Interviewer: What surface does the binder cover?

Designer: A patch of helix, strand and loop on a stress-response A/B barrel domain-containing protein from Clostridia. The binder is a nanobody. Every structure and outcome here reflects a computed prediction of the interface, with nothing measured in a laboratory.

Interviewer: The target sequence is: MTHHIIVKFLDTVSNKEELISQIDVLFSHATEIPGIQHVQTFSSCIDRANRYDLMIKMVFEPEILNVWDSSELHKKWKDDFGKYLAAKTIFDC

The starting nanobody is: QVQLVESGGGLVQAGGSLRLSCAASGFTVSDAAMAWYRQAPGKEREWVAAIYIGGGGTKYADSVKGRFTISRDNAKNTVYLQMNSLKPEDTAVYYCYVQLEGKYWGQGTQVTVSA

Computed backbone of the complex, before any changes:
């Protein structure tokens, strides 16, 4: 399956490009987690209403979702970046 | 459809307490940063408190620190503002706010603190 984390940053974030770079560095380690086959981040390319800012794509089998949820990387994601997020949504396919 | 409905406002004496509620529909409160704002008569709307996603915690305006507490109940999809040690200066319409793909406001609830 392909797991997508889609986020909107708070308006108070002054340097979204630097924040995206930090998130990219964090998630570059995701393939070190057994069962995570691929990871890629995508910045939003159109600056108009009704858009989010960043999508994080990970490829793993559905049973790996629990491994991801309990991982140190997932905990760091929540702890270090939660304060910059206005909204988060998940899309799995 | 995204909706925010505030309740719990009213008239209270100085030193008293109130708890405001913001019932949300159309999104999950644990997946969004949420905030309370207030607007006193003749003044601009001002930020009061925020609760963030994940381990992001809470933040308060200096004027309410130690007196107000923002929290959420995920089972009820509701955000709260506990207001203690209320002052006449806290008199305002209180608004719940969320930023998703767009910006959404509740209709507001009146808080009046008498001397």
């Amino acid at each position: 399956m392909t797991h997508h984390i889609i986020v909107k940053f708070l308006d108070t974030v002054s340097n979204k490009e630097e924040l995206i770079s930090q998130i990219d560095v964090l998630f570059s380690h995701a393939t070190e987690i057994p069962g995570i086959q691929h990871v890629q981040t995508f910045s939003s390319c159109i600056d108009r209403a009704n858009r989010y800012d960043l999508m994080i794509k990970m490829v793993f089998e559905p049973e790996i979702l629990n491994v991801w949820d309990s991982s140190e990387l997932h905990k760091k994601w929540k702890d270090d970046f939660g304060k910059y997020l206005a909204a988060k949504t998940i899309f799995d396919c | 459809q995204v909706q925010l409905v505030e309740s719990g406002g009213g008239l209270v004496q100085a030193g008293g307490s109130l708890r405001l509620s913001c019932a949300a529909s159309g999104f999950t409160v644990s997946d969004a940063a949420m905030a309370w704002y207030r607007q006193a008569p003749g003044k601009e709307r001002e930020w009061v408190a925020a609760i963030y996603i994940g381990g992001g915690g809470t933040k308060y305006a200096d004027s309410v620190k130690g007196r107000f507490t923002i929290s959420r109940d995920n089972a009820k999809n509701t955000v709260y503002l506990q207001m203690n040690s209320l002052k006449p200066e806290d008199t305002a319409v209180y608004y719940c706010y969320v930023q998703l793909e767009g910006k959404y406001w509740g209709q507001g609830t009146q808080v009046t603190v008498s001397a």

Numbering runs sequentially along each chain, without an antibody scheme. Take I53N/G54I/L100I. In the binder's CDR2, I53 rests against target L85 and A87, and G54 grazes K78. In CDR3, L100 skims target K8, Y52 and A87. What happens?

Designer: This variant is expected to be a much weaker binder, with no reliable placement on the target. A polar asparagine may suit that nonpolar spot poorly, or the loop may need its glycine, but the causes cannot be separated.

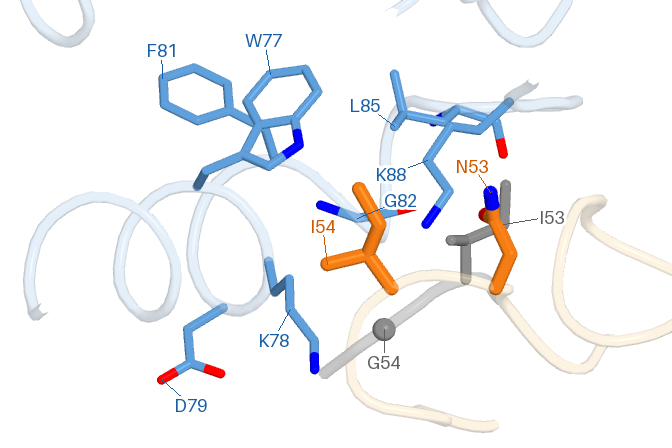
I53N and G54I laid onto the earlier pose near target K78 and L85, with old side chains gray, new ones orange and target residues blue. Dashes in these pictures mark polar contacts in a single prediction; the discussion ignores those that don't recur across predictions.

Interviewer: What about Y52W/I53V on the starting design? Binder Y52 lies against target L10 and K83, and I53 against L85 and A87.

Designer: It comes out far behind in the prediction. One side chain grows and its neighbour shrinks, but without a trustworthy complex I cannot blame either.

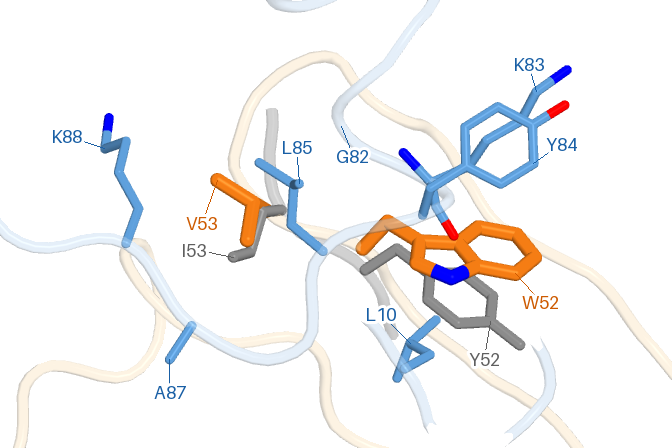
Y52W and I53V near target L10, K83, L85 and A87.

Interviewer: And G56Y alone? This CDR2 glycine only brushes target K78, G82 and K83.

Designer: It is predicted to be very damaging. The binding arrangement becomes uncertain, and the glycine's faint contacts do not explain why.

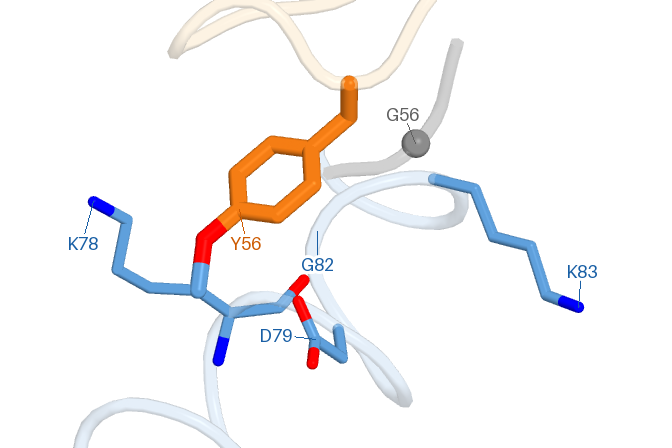
G56Y beside target K78, G82 and K83.

Interviewer: Consider I53V/G56Y/E101F. Binder I53 contacts target L85 and A87, G56 hardly reaches the helix, and E101 in CDR3 leans on target N50.

Designer: This is expected to be a much stronger binder, and becomes the best design so far. V53 keeps L85 and A87 and adds K88. Y56 hydrogen-bonds to target W77 and lies against it, K78, G82, L85 and K88. F101 spreads across target K8, N50, R51 and Y52. Elsewhere, binder Q99 gains contact with L10 and hydrogen bonds to the backbone of F9 and D11, while binder D31 loses its salt bridge and packing with K88, and binder Y52 leaves L10.

The two rings plausibly bury more surface, including the nonpolar stems of lysine and arginine. Since G56Y hurts alone, its effect seems to depend on context, and no single mutation can take the credit.

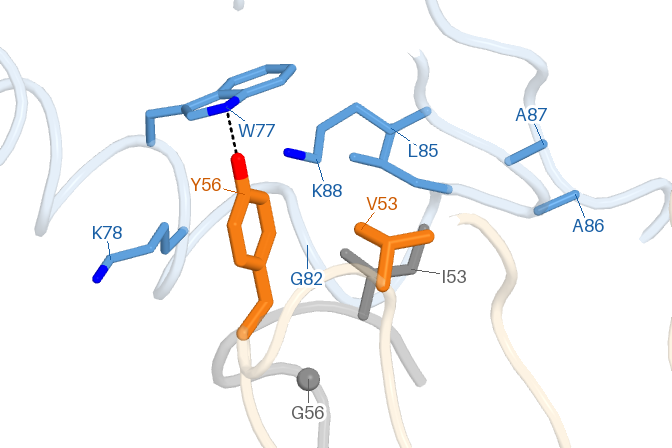
I53V and G56Y among target W77, K78, G82, L85, A87 and K88.

Interviewer: With those three carried forward, what does V53P do? The valine touches target L85, A87 and K88.

Designer: It is inferior by the score. Proline keeps L85 and A87 but loses K88, and its ring may also constrain the loop unfavorably.

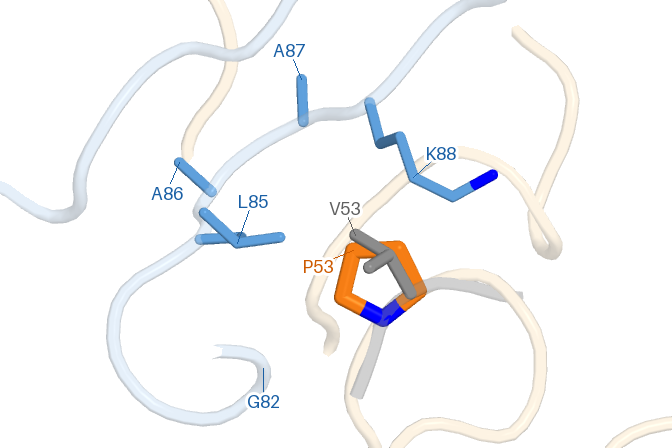
V53P next to target L85, A87 and K88.

Interviewer: How about Y52M/F101Y? Binder Y52 now sits on target G82 and K83, and F101 on target K8, N50, R51 and Y52.

Designer: The pair is expected to hurt badly, leaving no dependable pose. Methionine gives up a flat face against the helix, while tyrosine adds a hydroxyl that may be hard to accommodate. Either could be responsible.

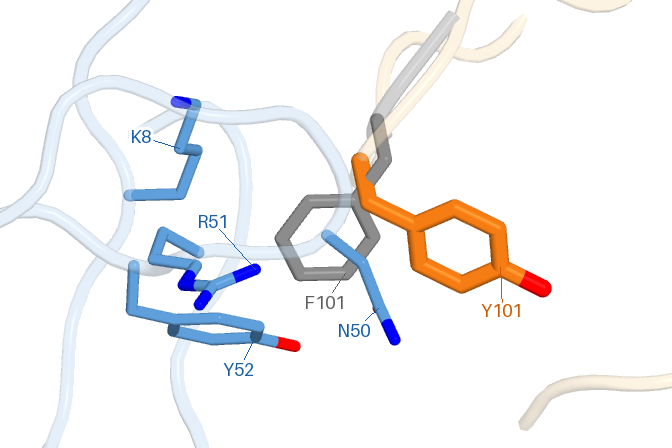
F101Y beside target K8, N50, R51 and Y52.

Interviewer: Take Y52Q/Y56E/K103L. Binder Y52 covers target G82 and K83, Y56 has its W77 hydrogen bond and surrounding contacts, and K103 in CDR3 forms a salt bridge with target D11.

Designer: That falls far behind in the prediction, with no clear docking arrangement. Two rings and a charge pair disappear together, so there are several plausible causes.

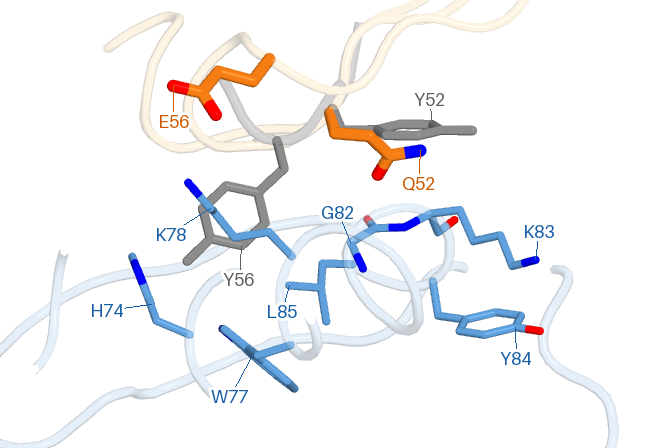
Y52Q and Y56E laid onto the earlier pose near target W77, K78, G82 and K83.

Interviewer: And A32V/Y56E/Q99T? A32 in CDR1 grazes target A86 and A87, and Y56 lies against the helix. Q99 hydrogen-bonds to F9 and D11 and contacts L10 and A86.

Designer: A much weaker binder is expected, and its position is unresolved. Threonine may be too short to reproduce the glutamine's bonds, and glutamate may replace a ring poorly despite the nearby lysines. Neither effect is isolated.

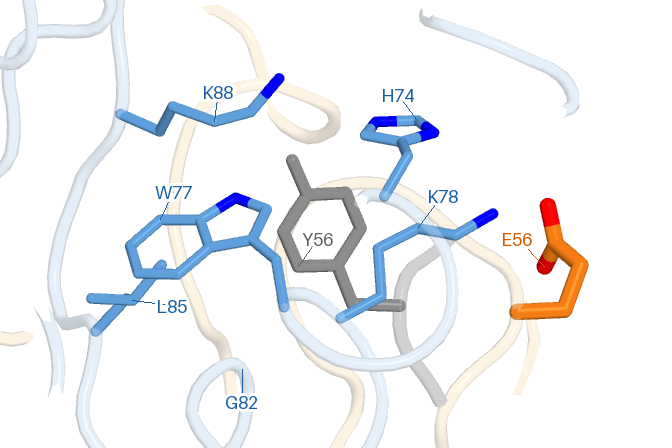
Y56E laid onto the earlier pose near target W77, K78, L85 and K88.

Interviewer: What of Y56R by itself? The tyrosine bonds to target W77 and also meets K78, G82, L85 and K88.

Designer: It is predicted to be severely damaging, and no convincing complex emerges. I infer that a flexible, positive side chain fits badly near two lysines and cannot replace the ring's packing.

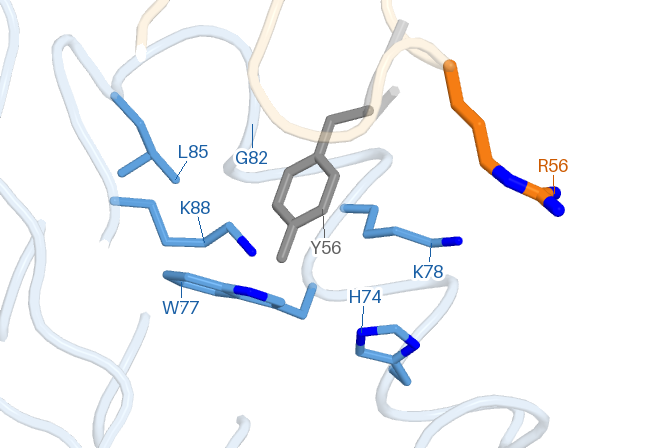
Y56R laid onto the earlier pose near target W77, K78 and K88.

Interviewer: Now Y56F/L100I. Binder Y56 has that same hydrogen bond and packing, while L100 only skims target K8 and A87.

Designer: This is predicted to be tolerated, about level with the best design so far, which stays in place. F56 touches the same five residues without the hydrogen bond, I100 remains peripheral, and binder Q99 loses contact with A86. The ring seems to matter more than its hydroxyl.

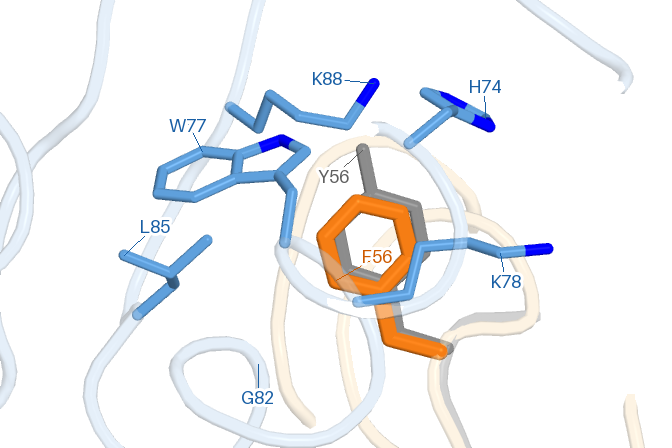
Y56F among target W77, K78, G82, L85 and K88.

Interviewer: What does V53H do, where valine nestles against target L85, A87 and K88?

Designer: It is far inferior by the score, without a credible pose. Histidine is probably too bulky or too polar for this spot against the strand.

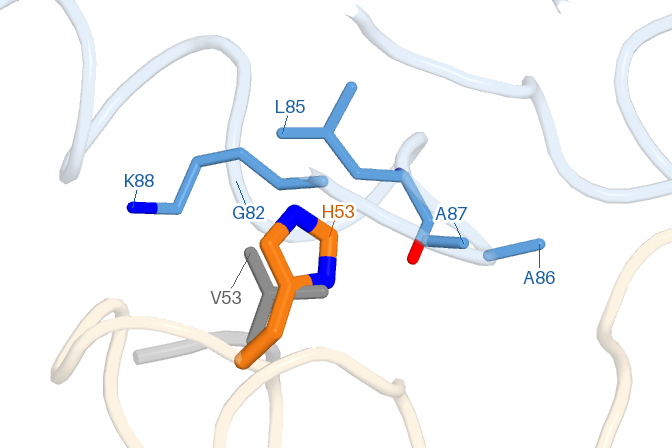
V53H laid onto the earlier pose beside target L85, A87 and K88.

Interviewer: Consider Y52W/Y56F. Binder Y52 rests on target G82 and K83, and Y56 bonds to W77 and packs around it.

Designer: This comes out ahead in the prediction, and both mutations enter the best design so far. Each new ring packs against the same residues as before, though the W77 hydrogen bond goes. Tryptophan may cover the helix more fully where G82, lacking a side chain, leaves room. Y56F makes little difference alongside L100I, which points toward W52 without proving it. Y52W also appears in a poor variant of the starting design, so context seems to matter.

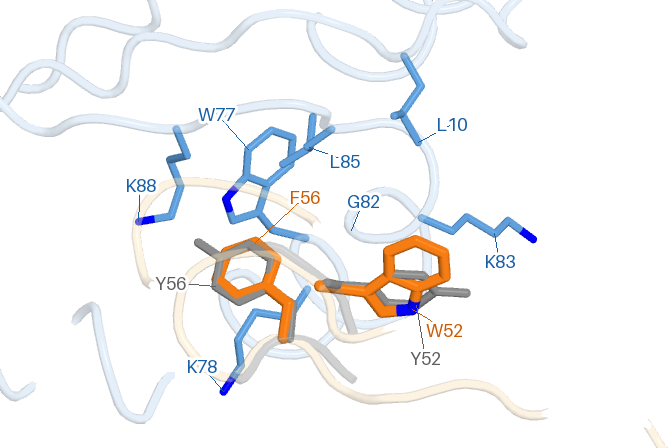
Y52W and Y56F near target W77, K78, G82 and K83.

Interviewer: From there, what about Q99I/L100F/F101M? Binder Q99 bonds to target F9 and D11, L100 lightly touches K8 and A87, and F101 covers K8, N50, R51 and Y52.

Designer: It is expected to hurt greatly, and the nanobody has no settled placement. Isoleucine cannot make side-chain hydrogen bonds and methionine lacks a ring, though added bulk at 100 could also contribute.

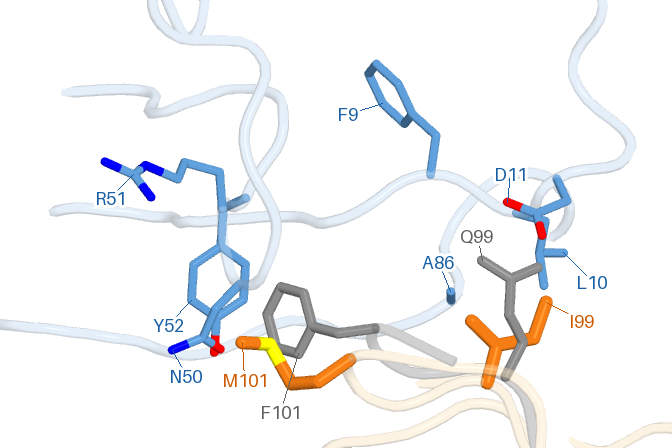
Q99I and F101M laid onto the earlier pose near target F9, D11, N50 and Y52.

Interviewer: And F101Y/K103S? The phenylalanine sits on target K8, N50, R51 and Y52, and the lysine pairs with target D11.

Designer: The prediction puts it far behind, with an unreliable structure. Serine cannot form the salt bridge. This is also another poor result containing F101Y, which makes the hydroxyl suspect, although it always comes with another mutation.

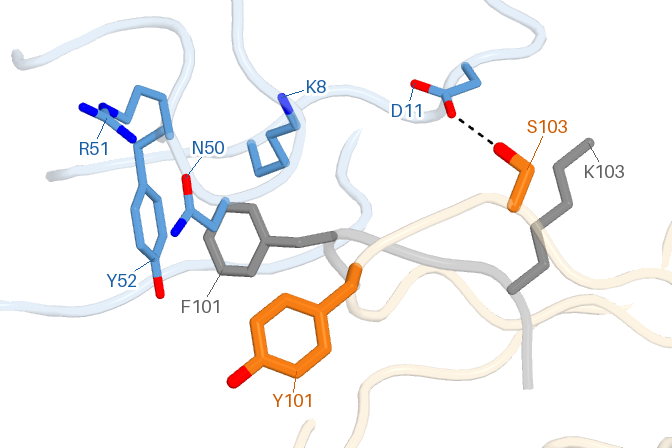
F101Y and K103S near target K8, D11, N50, R51 and Y52.

Interviewer: How does V53W fare? The valine still contacts target L85, A87 and K88.

Designer: It is expected to be a far weaker binder, with no well-defined pose. Together with histidine, this suggests that the space is too tight for a large ring.

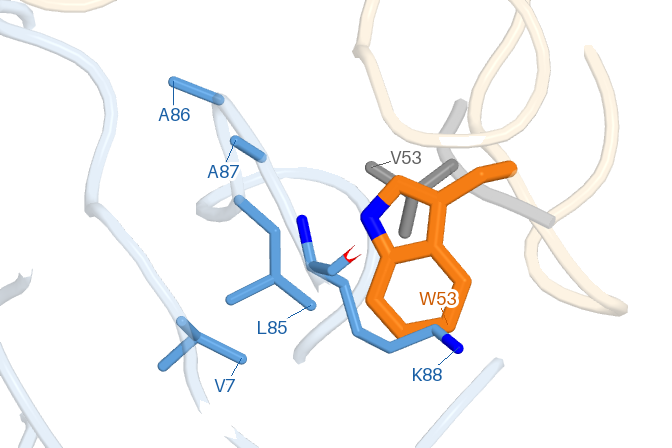
V53W laid onto the earlier pose beside target L85, A87 and K88.

Interviewer: What about F56W? The phenylalanine lies against target W77, K78, G82, L85 and K88.

Designer: That is predicted to be advantageous, and it joins the best design so far. W56 keeps W77, K78, G82 and K88 but loses L85, so the contacts alone do not explain the gain. Its broader face may cover the helix and lysine stems better.

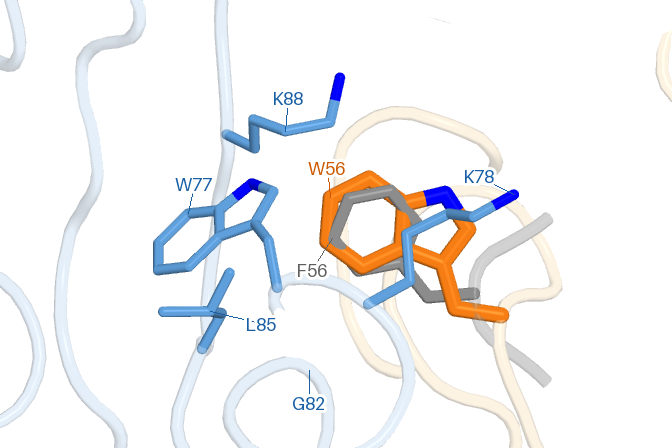
F56W among target W77, K78, G82, L85 and K88.

Interviewer: Take F101N on that design, replacing the ring that meets target K8, N50, R51 and Y52.

Designer: By the score it is greatly inferior, and the docking becomes uncertain. This isolates position 101, where a small polar amide apparently cannot supply the nonpolar surface needed.

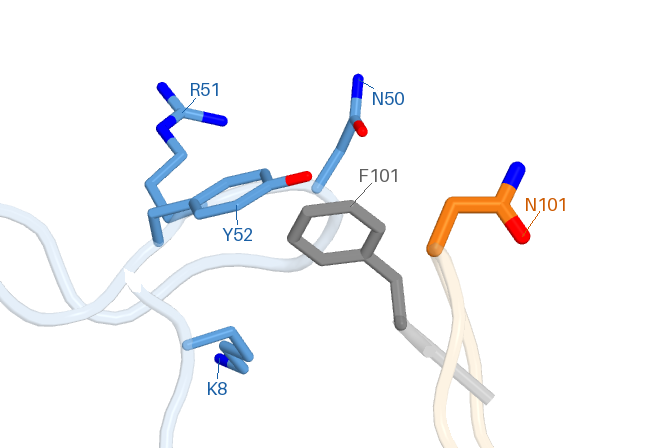
F101N near target K8, N50, R51 and Y52.

Interviewer: And D31M/F101V? D31 in CDR1 makes a backbone-to-backbone hydrogen bond with target K88, and F101 has those same four neighbours.

Designer: It comes out behind in the prediction. M31 preserves the backbone bond, while V101 holds target N50 and Y52 but loses K8 and R51. Valine may offer some nonpolar packing with too little reach, though an effect of D31M cannot be excluded.

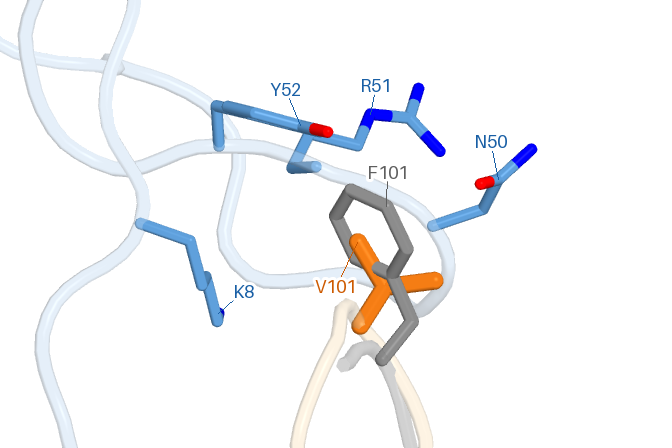
F101V beside target K8, N50, R51 and Y52.

Interviewer: Which design is best overall?

Designer: The one carrying Y52W/I53V/G56W/E101F relative to the start. It is expected to be a much stronger binder than the starting nanobody, and its interface is predicted with confidence.

Its sequence is: QVQLVESGGGLVQAGGSLRLSCAASGFTVSDAAMAWYRQAPGKEREWVAAIWVGGWGTKYADSVKGRFTISRDNAKNTVYLQMNSLKPEDTAVYYCYVQLFGKYWGQGTQVTVSA

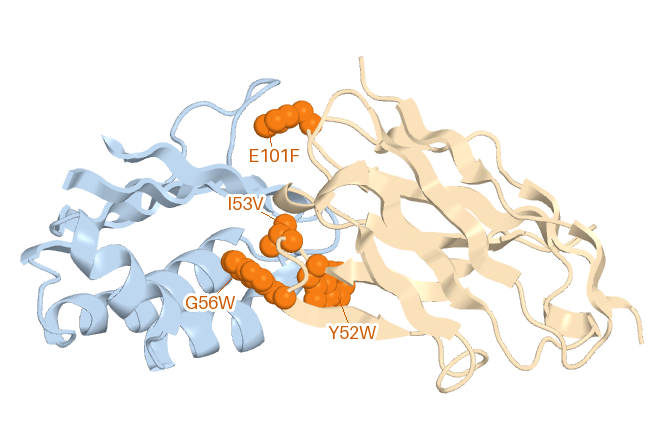
The whole final complex, with the target pale blue, the binder pale orange and side chains that differ from the start as orange spheres.

Interviewer: So what does this target want from a binder?

Designer: The predictions favor aromatic faces around a compact residue in CDR2: tryptophan at binder 52 over target G82 and K83, valine at 53 against L85, A87 and K88, and tryptophan at 56 against W77, K78, G82 and K88. In CDR3 they favor phenylalanine at 101, across target K8, N50, R51 and Y52. These choices appear to work as a set, since a ring at 56 alone is unfavorable in the starting design.

Polar contacts complete the modelled interface. Binder D31 and A33 pair through their backbones with target K88 and A86, Q99 bonds to the backbone of F9 and D11, and K103 forms a salt bridge with D11. Keeping Q99 and K103 looks prudent, although neither is changed alone.

The predictions disfavor proline or large rings at 53, charged side chains at 56, and small or polar replacements at 101, possibly including tyrosine. Despite its many lysines, this surface appears to reward well-fitted nonpolar packing.